# Substitutions in a minibinder against GldH

The target was the gliding motility lipoprotein GldH from a Bacteroidota bacterium.

Target sequence: MKIKYSLLIFFFTVLLFSNSSCDRNRIYEKNQDVENHVWNKDSVFCFNVEISDTITPCNLYINTRITSQYPKNNLYLFITTHFPYKDKMCDTLACVLADKSGKWYGKGFGDVWSFKIPYKKNVIFPRTGIYTFEIEQAMRTVNLPYVLDVGLRVEKIK

Starting binder sequence: METRTSTLALPEDHPGGAGQVRVRVSKEDPDRLRIESDDVDLDDDDIDALREVIDDARAFARR

A model of the two together, with the target as the first chain:
Amino acid sequence: MKIKYSLLIFFFTVLLFSNSSCDRNRIYEKNQDVENHVWNKDSVFCFNVEISDTITPCNLYINTRITSQYPKNNLYLFITTHFPYKDKMCDTLACVLADKSGKWYGKGFGDVWSFKIPYKKNVIFPRTGIYTFEIEQAMRTVNLPYVLDVGLRVEKIK
Amino acid sequence: METRTSTLALPEDHPGGAGQVRVRVSKEDPDRLRIESDDVDLDDDDIDALREVIDDARAFARR
């Protein structure tokens, strides 16, 4: 009996701590691996984001991880947004990843560098429904090496 | 409406601040750029990247 109550109390306590540490403003976050860590010019990463709140402003970020062998100081992206009811919009995003000396911005762990790049700030989604974001590399190369993954994060403001 | 937004994005750990410089153009008024910027500090490399962003937007507007 004492062991059963102690296990239940421990289990309930773990549940309480888990709830208190969650990212409350995150609406969506997904990362997709780049096959063989080479991002082909024709490879498109798609992210389907379901939106039910058209009042609360959001921030959108592009996540990416590269290795230190990545050959450029920047990453250029085309981002196509497909709105509910067939509207679409295409943006060009020039992401700064390193300074002139090659020192990476972002967070490093071993040979891997992680970036959370602002894409859109303080935007309100105009409609409920599924928004599809298509992300392509826009570098002047057919095969962009040393990219581990690409992702999208959507979070509420306030 | 034929518009393009070309954006310079500075990541979270950028020393001049995370944020954006956004350049919007339209084919209907190709000689004008609308520039919106967060409160960020740009070094020489960032300025070179911004020049490329501006050139991309202008090329779109004139095609």

All structures and effects reported here were predicted by computer, and binding was never measured.

## The first strand, adjoining loops and helix

Trial 1 introduced L8Q, E12D, H14L and V53I into the starting binder, which served as the initial reference. Binder His14 had packed against target Tyr105, while Leu8 grazed target Ala94 and Val96, Glu12 target Lys116, and Val53 target Ala94. Predicted affinity decreased sharply, and the variant was discarded. It could not be placed reliably on the target, so no single substitution could be blamed.

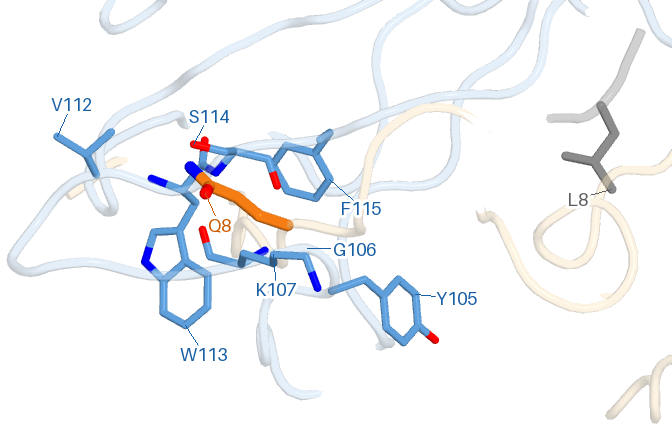
L8Q, with the variant laid onto the earlier pose near target Tyr105, Trp113 and Phe115; the old side chain is gray, the new one orange and target residues blue. Dashes in these pictures mark polar contacts in a single prediction; the discussion ignores those that don't recur across predictions.

In trial 2, D45W replaced a helix aspartate that packed against target Lys100, formed a salt bridge with it and hydrogen-bonded to its backbone. Predicted affinity was essentially unchanged, and the reference stood. The tryptophan lay against target Asn73, Asp99 and Lys100 and bonded to the backbone of Ala98. Its broader packing may have offset the lost charge pair.

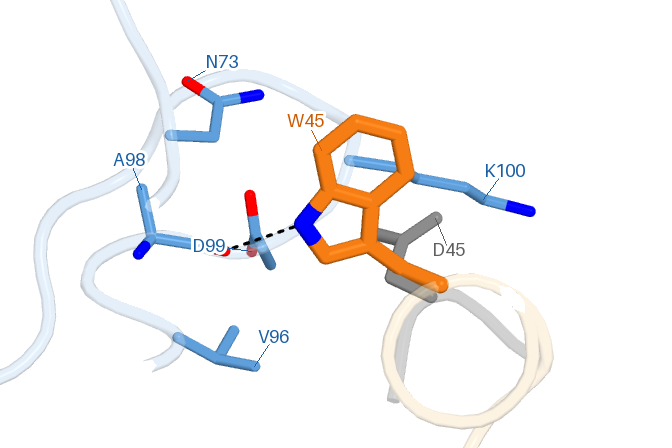
D45W beside target Asn73, Ala98, Asp99 and Lys100.

Trial 3 made S6F in the first strand, where serine had only brushed target Thr92. The variant was predicted to bind better and became the reference. Phe6 packed against that threonine, and binder Glu12 gained packing with target Lys116. The ring probably covered surface that serine was too small to reach.

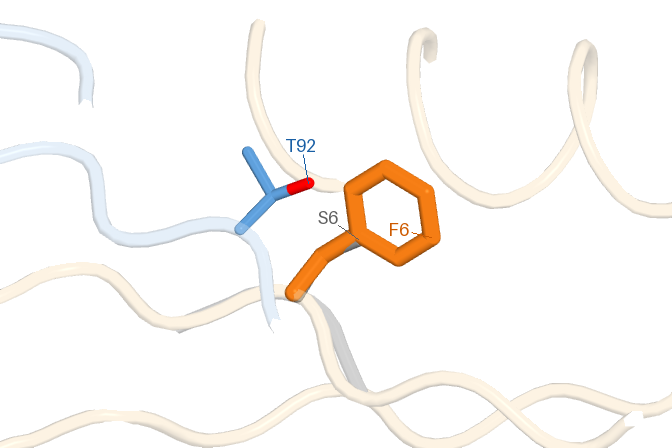
S6F beside target Thr92.

Trial 4 combined F6Y, at the ring resting on target Thr92, with E52K, at a helix glutamate packed against target Tyr76. The pair was expected to reduce affinity and was not kept. Both new side chains retained the same packing partners, so the contacts did not explain the decline.

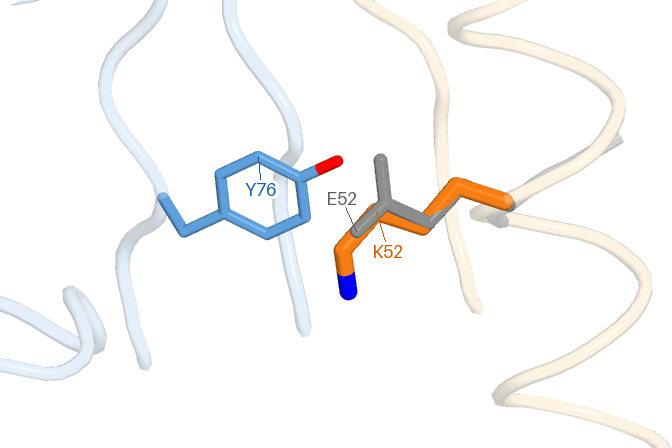
E52K beside target Tyr76.

Trial 5 comprised F6W, L8I, D43T and E52K. In the reference, binder Phe6, Leu8 and Glu52 packed against target Thr92, Val96 and Tyr76, respectively, and Asp43 lay at the edge of target Tyr105. The set was predicted to weaken binding and was rejected. Trp6, Thr43 and Lys52 made much the same contacts as before, but Ile8 only skimmed target Ala94 and Val96, and binder Glu12 lost its backbone hydrogen bond to target Lys116. Either loss could have contributed, as could the charge reversal shared with trial 4.

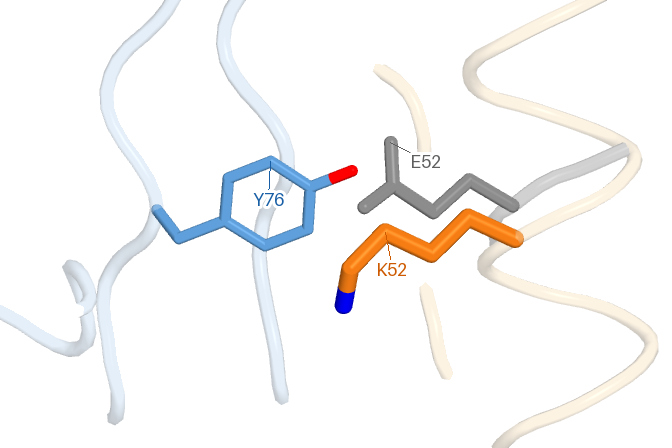
E52K and target Tyr76 in the trial 5 variant.

Trial 6 applied L8Q, L10V, E12V and D13P. Both binder leucines had packed against target Val96. In the following loop, Glu12 had engaged target Lys116 through packing, a salt bridge and backbone hydrogen bonding, and Asp13 had paired with target Lys107. Predicted affinity decreased steeply, leaving the reference in place. No dependable binding geometry emerged. L8Q also featured in trial 1, suggesting that a polar residue may fit poorly beside target Val96, although it was never tested alone.

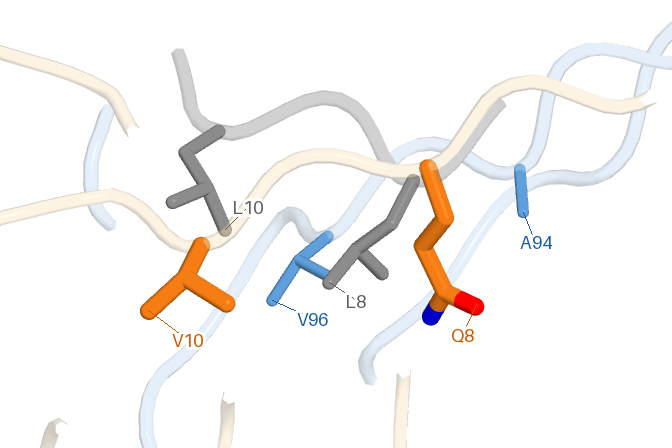
L8Q and L10V near target Ala94 and Val96.

In trial 7, R4V and H14V replaced binder residues that packed against target Cys90 and Tyr105, respectively. The variant was predicted to bind much worse and was dropped. Its position on the target was again uncertain. As in trial 1, an aliphatic side chain had replaced His14, so a ring against target Tyr105 may matter, though accompanying changes confounded both results.

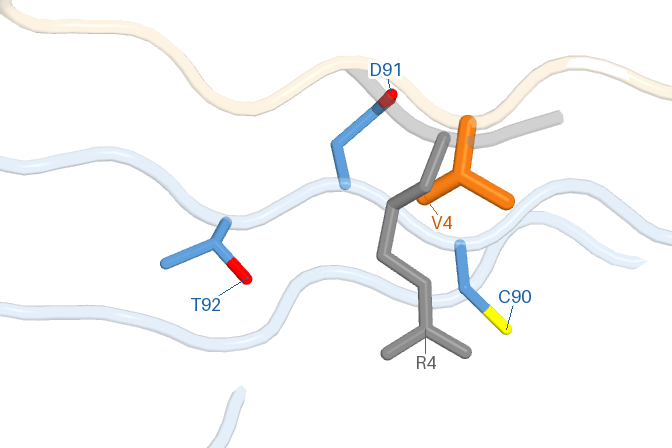
R4V near target Cys90, Asp91 and Thr92.

Trial 8 paired R4E, at the contact with target Cys90, with E12P, at the residue bonded to both the backbone and side chain of target Lys116. Together they were expected to reduce affinity greatly, and neither was retained. Glu4 still packed against the cysteine, but Pro12 hardly reached the lysine, and binder Pro11 lost its packing with target Phe115. Proline has no backbone NH to donate and restricts the chain, which plausibly disrupted this loop. The new negative charge near target Asp91 may also have contributed.

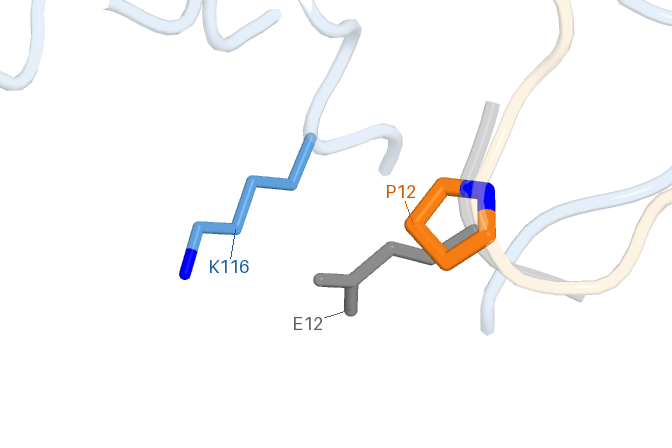
E12P beside target Lys116.

Trial 9 tested M1N at the binder's N-terminus, which made no persistent contact with the target. Predicted affinity stayed about level, and methionine was retained. The asparagine also lay outside the interface, which probably accounted for the lack of effect.

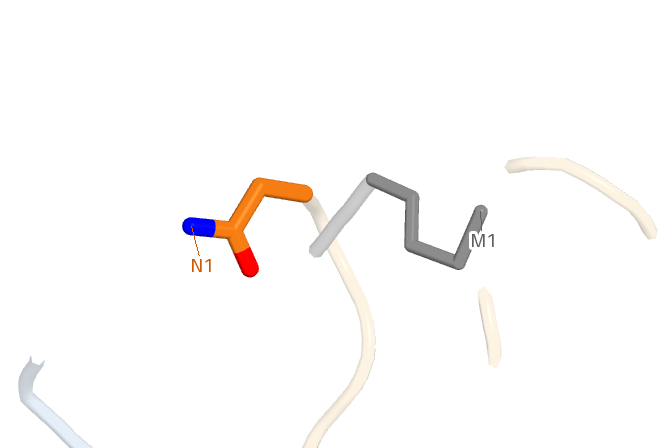
M1N, with no target residue close enough to be drawn.

Trial 10 made R4Q and D13G, replacing the arginine against target Cys90 and the aspartate paired with target Lys107. Predicted affinity increased, and this variant became the reference. Gln4 preserved the cysteine contact, while Gly13 gave up the salt bridge and only grazed target Tyr105. The contacts offered no clear explanation. Glycine may have let the loop turn with less strain, but its effect was not isolated.

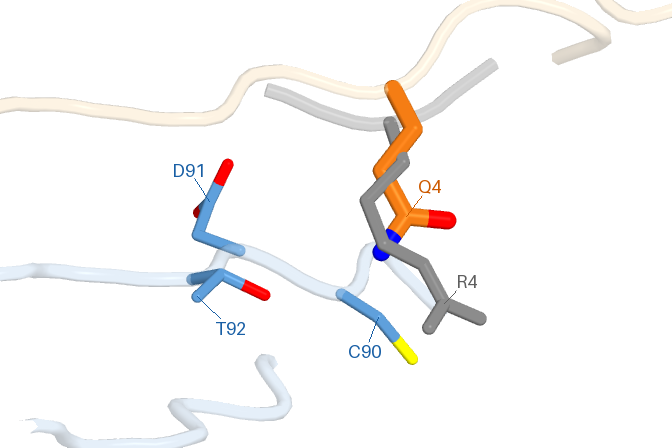
R4Q near target Cys90, Asp91 and Thr92.

## The surface around target Pro118

Trial 11 introduced Q20T in the binder's second strand, where glutamine had packed against target Pro118 and Tyr119 and hydrogen-bonded to their backbone. The substitution was expected to enhance affinity and was carried forward. Thr20 kept only the packing against the proline, so added contacts were not the cause. Threonine favors β-strands and has less flexibility to lose on binding, which may have outweighed the missing hydrogen bonds.

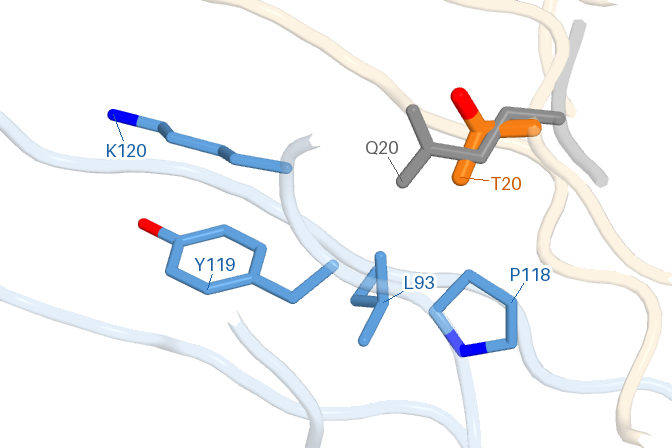
Q20T among target Leu93, Pro118, Tyr119 and Lys120.

In trial 12, L10D and P11W altered the end of the first strand and the start of the loop. Both original residues packed against target Val96, and Pro11 also met target Tyr105 and Phe115. The pair was predicted to weaken binding severely and was discarded. Asp10 left the valine and made only marginal contact with target Pro118. Trp11 spread across target Leu97, Tyr105, Gly106, Phe115 and Pro118 and bonded to the Val96 backbone, while binder Ala18 gained a bond to target Lys121. However, the backbone hydrogen bonds from binder Ala9 to target Val96 and from binder Glu12 to target Lys116 disappeared. The bulky ring, the new charge or both had probably displaced the main chain.

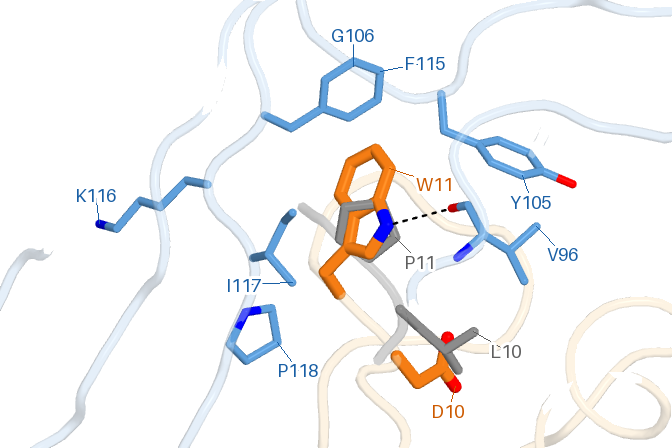
P11W and L10D near target Val96, Tyr105, Phe115 and Pro118.

## The helix facing target Tyr76

Trial 13 made E52D, shortening the helix glutamate that hydrogen-bonded to target Tyr76. Predicted affinity hardly moved, and the reference was kept. Asp52 fell almost out of reach of the tyrosine, implying that the hydrogen bond contributed little by itself.

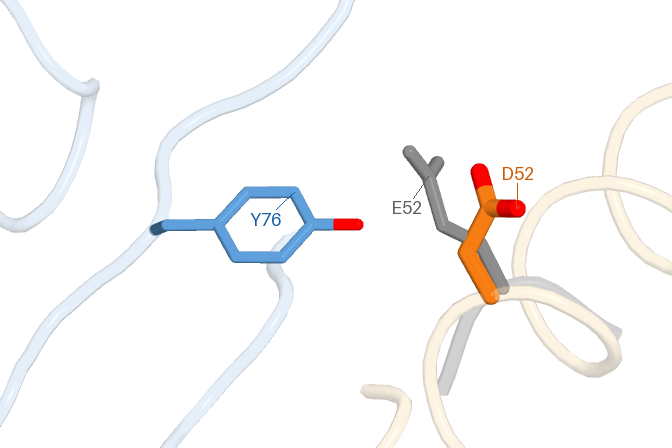
E52D beside target Tyr76.

Trial 14 tested A49M at a helix position in light contact with target Val96. The variant was predicted to bind about as well as the reference and was not adopted. Met49 packed against target Asn74, Tyr76, Ala94 and Val96, but binder Asp45 lost its salt bridge to target Lys100. The gain and loss may have cancelled.

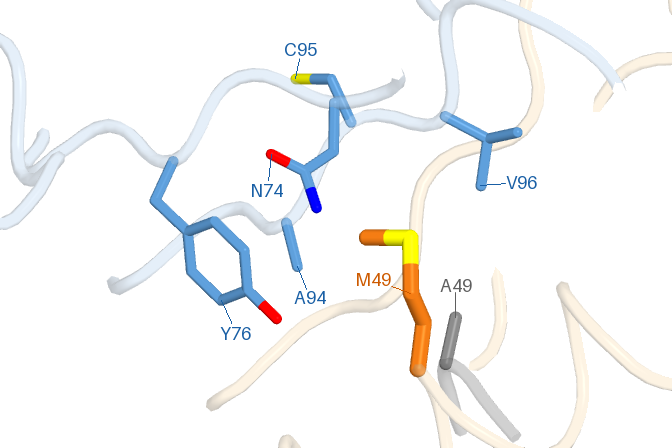
A49M among target Asn74, Tyr76, Ala94 and Val96.

## The paired strands and neighboring contacts

Trial 15 made L8F, at a leucine that only brushed target Ala94 and Val96 in this reference. It was expected to leave affinity much the same and was set aside. Phe8 packed against the valine, and binder Pro11 gained contact with target Cys95. Meanwhile, binder Leu10 lost its packing with target Val96, and Glu52 its bond to target Tyr76. The larger ring apparently redistributed contacts without improving the overall fit.

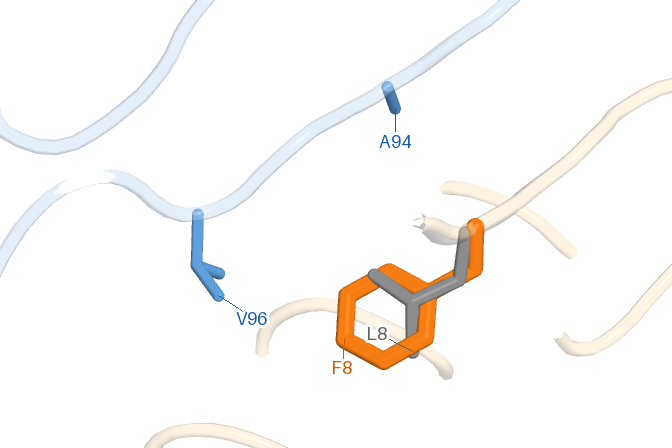
L8F near target Ala94 and Val96.

Trial 16 combined E12Y and D38E at loop residues that packed against and formed salt bridges with target Lys116 and Lys121, respectively. No appreciable change in affinity was predicted, so the reference stood. Glu38 preserved its interactions. Tyr12 lost the charge pair but kept its backbone bond to target Lys116 and packed against target Tyr61, Lys116 and Pro118. The main chain at position 12 therefore seemed more important than the charge.

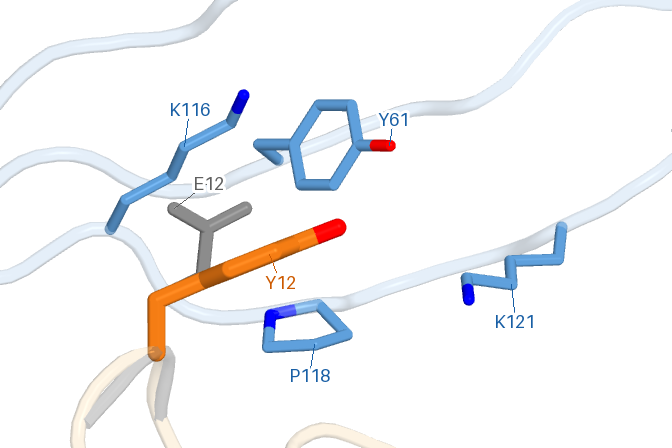
E12Y among target Tyr61, Lys116, Pro118 and Lys121.

Trial 17 paired A9V with E52K. Binder Ala9 had packed against target Leu93 and Cys95 and shared backbone hydrogen bonds with target Ala94 and Val96, while Glu52 bonded to target Tyr76. The variant was predicted to bind worse and was rejected. Val9 kept the alanine's contacts and added target Ile117 and Pro118, but Lys52 scarcely reached the tyrosine, and binder Asp45 lost its bond to the backbone of target Lys100. E52K had now accompanied three predicted declines, whereas E52D was neutral. Positive charge there was thus suspect, though crowding by the branched valine could not be excluded.

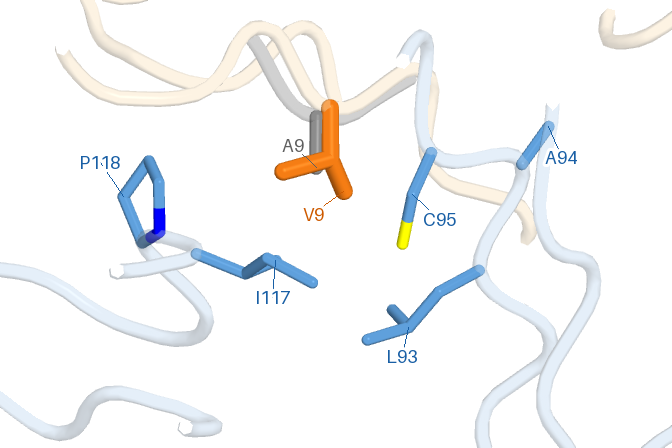
A9V among target Leu93, Cys95, Ile117 and Pro118.

Trial 18 applied Q4R, T5D, A9N and E12V. Binder Gln4 had lightly touched target Cys90, Thr5 and Ala9 had paired with the target strand through their backbones, and Glu12 had held target Lys116. The combination was predicted to strengthen binding and became the reference. The restored Arg4 packed against the cysteine, and Asp5 kept its backbone bond to target Thr92 despite lying near the like-charged target Asp91. Asn9 retained the alanine's contacts and added hydrogen bonds to the backbone of target Ala94 and Pro118. Val12 kept its packing and backbone bond with target Lys116. Binder Ala18 gained packing against target Pro118, while Thr7 lost packing with target Leu93 and Asp45 its salt bridge with target Lys100. The asparagine's bridging of two target segments was a plausible source of the gain, but no substitution was isolated.

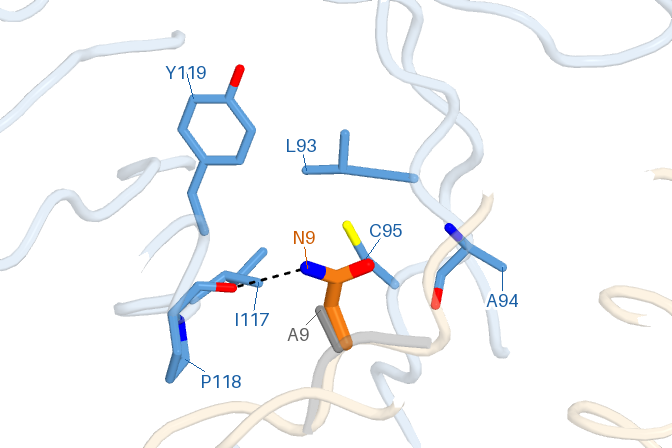
A9N among target Leu93, Ala94, Cys95, Pro118 and Tyr119.

## The resulting interface

The trial 18 variant was the best design overall, differing from the start by T5D, S6F, A9N, E12V, D13G and Q20T. It was predicted to bind far better than the starting binder, with a confidently modelled interface.

Final binder sequence: METRDFTLNLPVGHPGGAGTVRVRVSKEDPDRLRIESDDVDLDDDDIDALREVIDDARAFARR

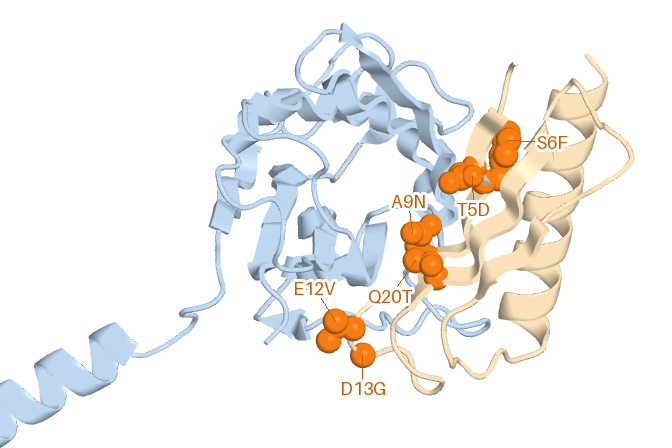
The final complex, with the target in pale blue, the binder in pale orange and side chains that differ from the start as orange spheres.

The predictions favored a binder that paired its backbone with GldH, using positions 5, 7 and 9 against target Thr92, Ala94 and Val96, and position 12 against target Lys116. Single substitutions supported phenylalanine at 6, over target Thr92, and a compact threonine at 20, against target Pro118. Evidence from combinations favored asparagine at 9, able to bond to the target backbone, and a flexible glycine at 13. Nonpolar residues at 8 and 10, with Pro11 and His14, appeared to suit the patch formed by target Val96, Tyr105 and Phe115. Position 12 accepted glutamate, tyrosine or valine when its backbone bond survived, and the salt bridges at 12, 13 and 45 appeared dispensable.

The predictions argued against proline at 12, polar or charged residues at 8 and 10, a bulky ring at 11, aliphatic replacements at 14 and lysine at 52, although each was tested only alongside other changes. Larger side chains at 8, 45 and 49 brought no predicted gain. Overall, the predictions favored side chains that fitted around the backbone pairing without disturbing it.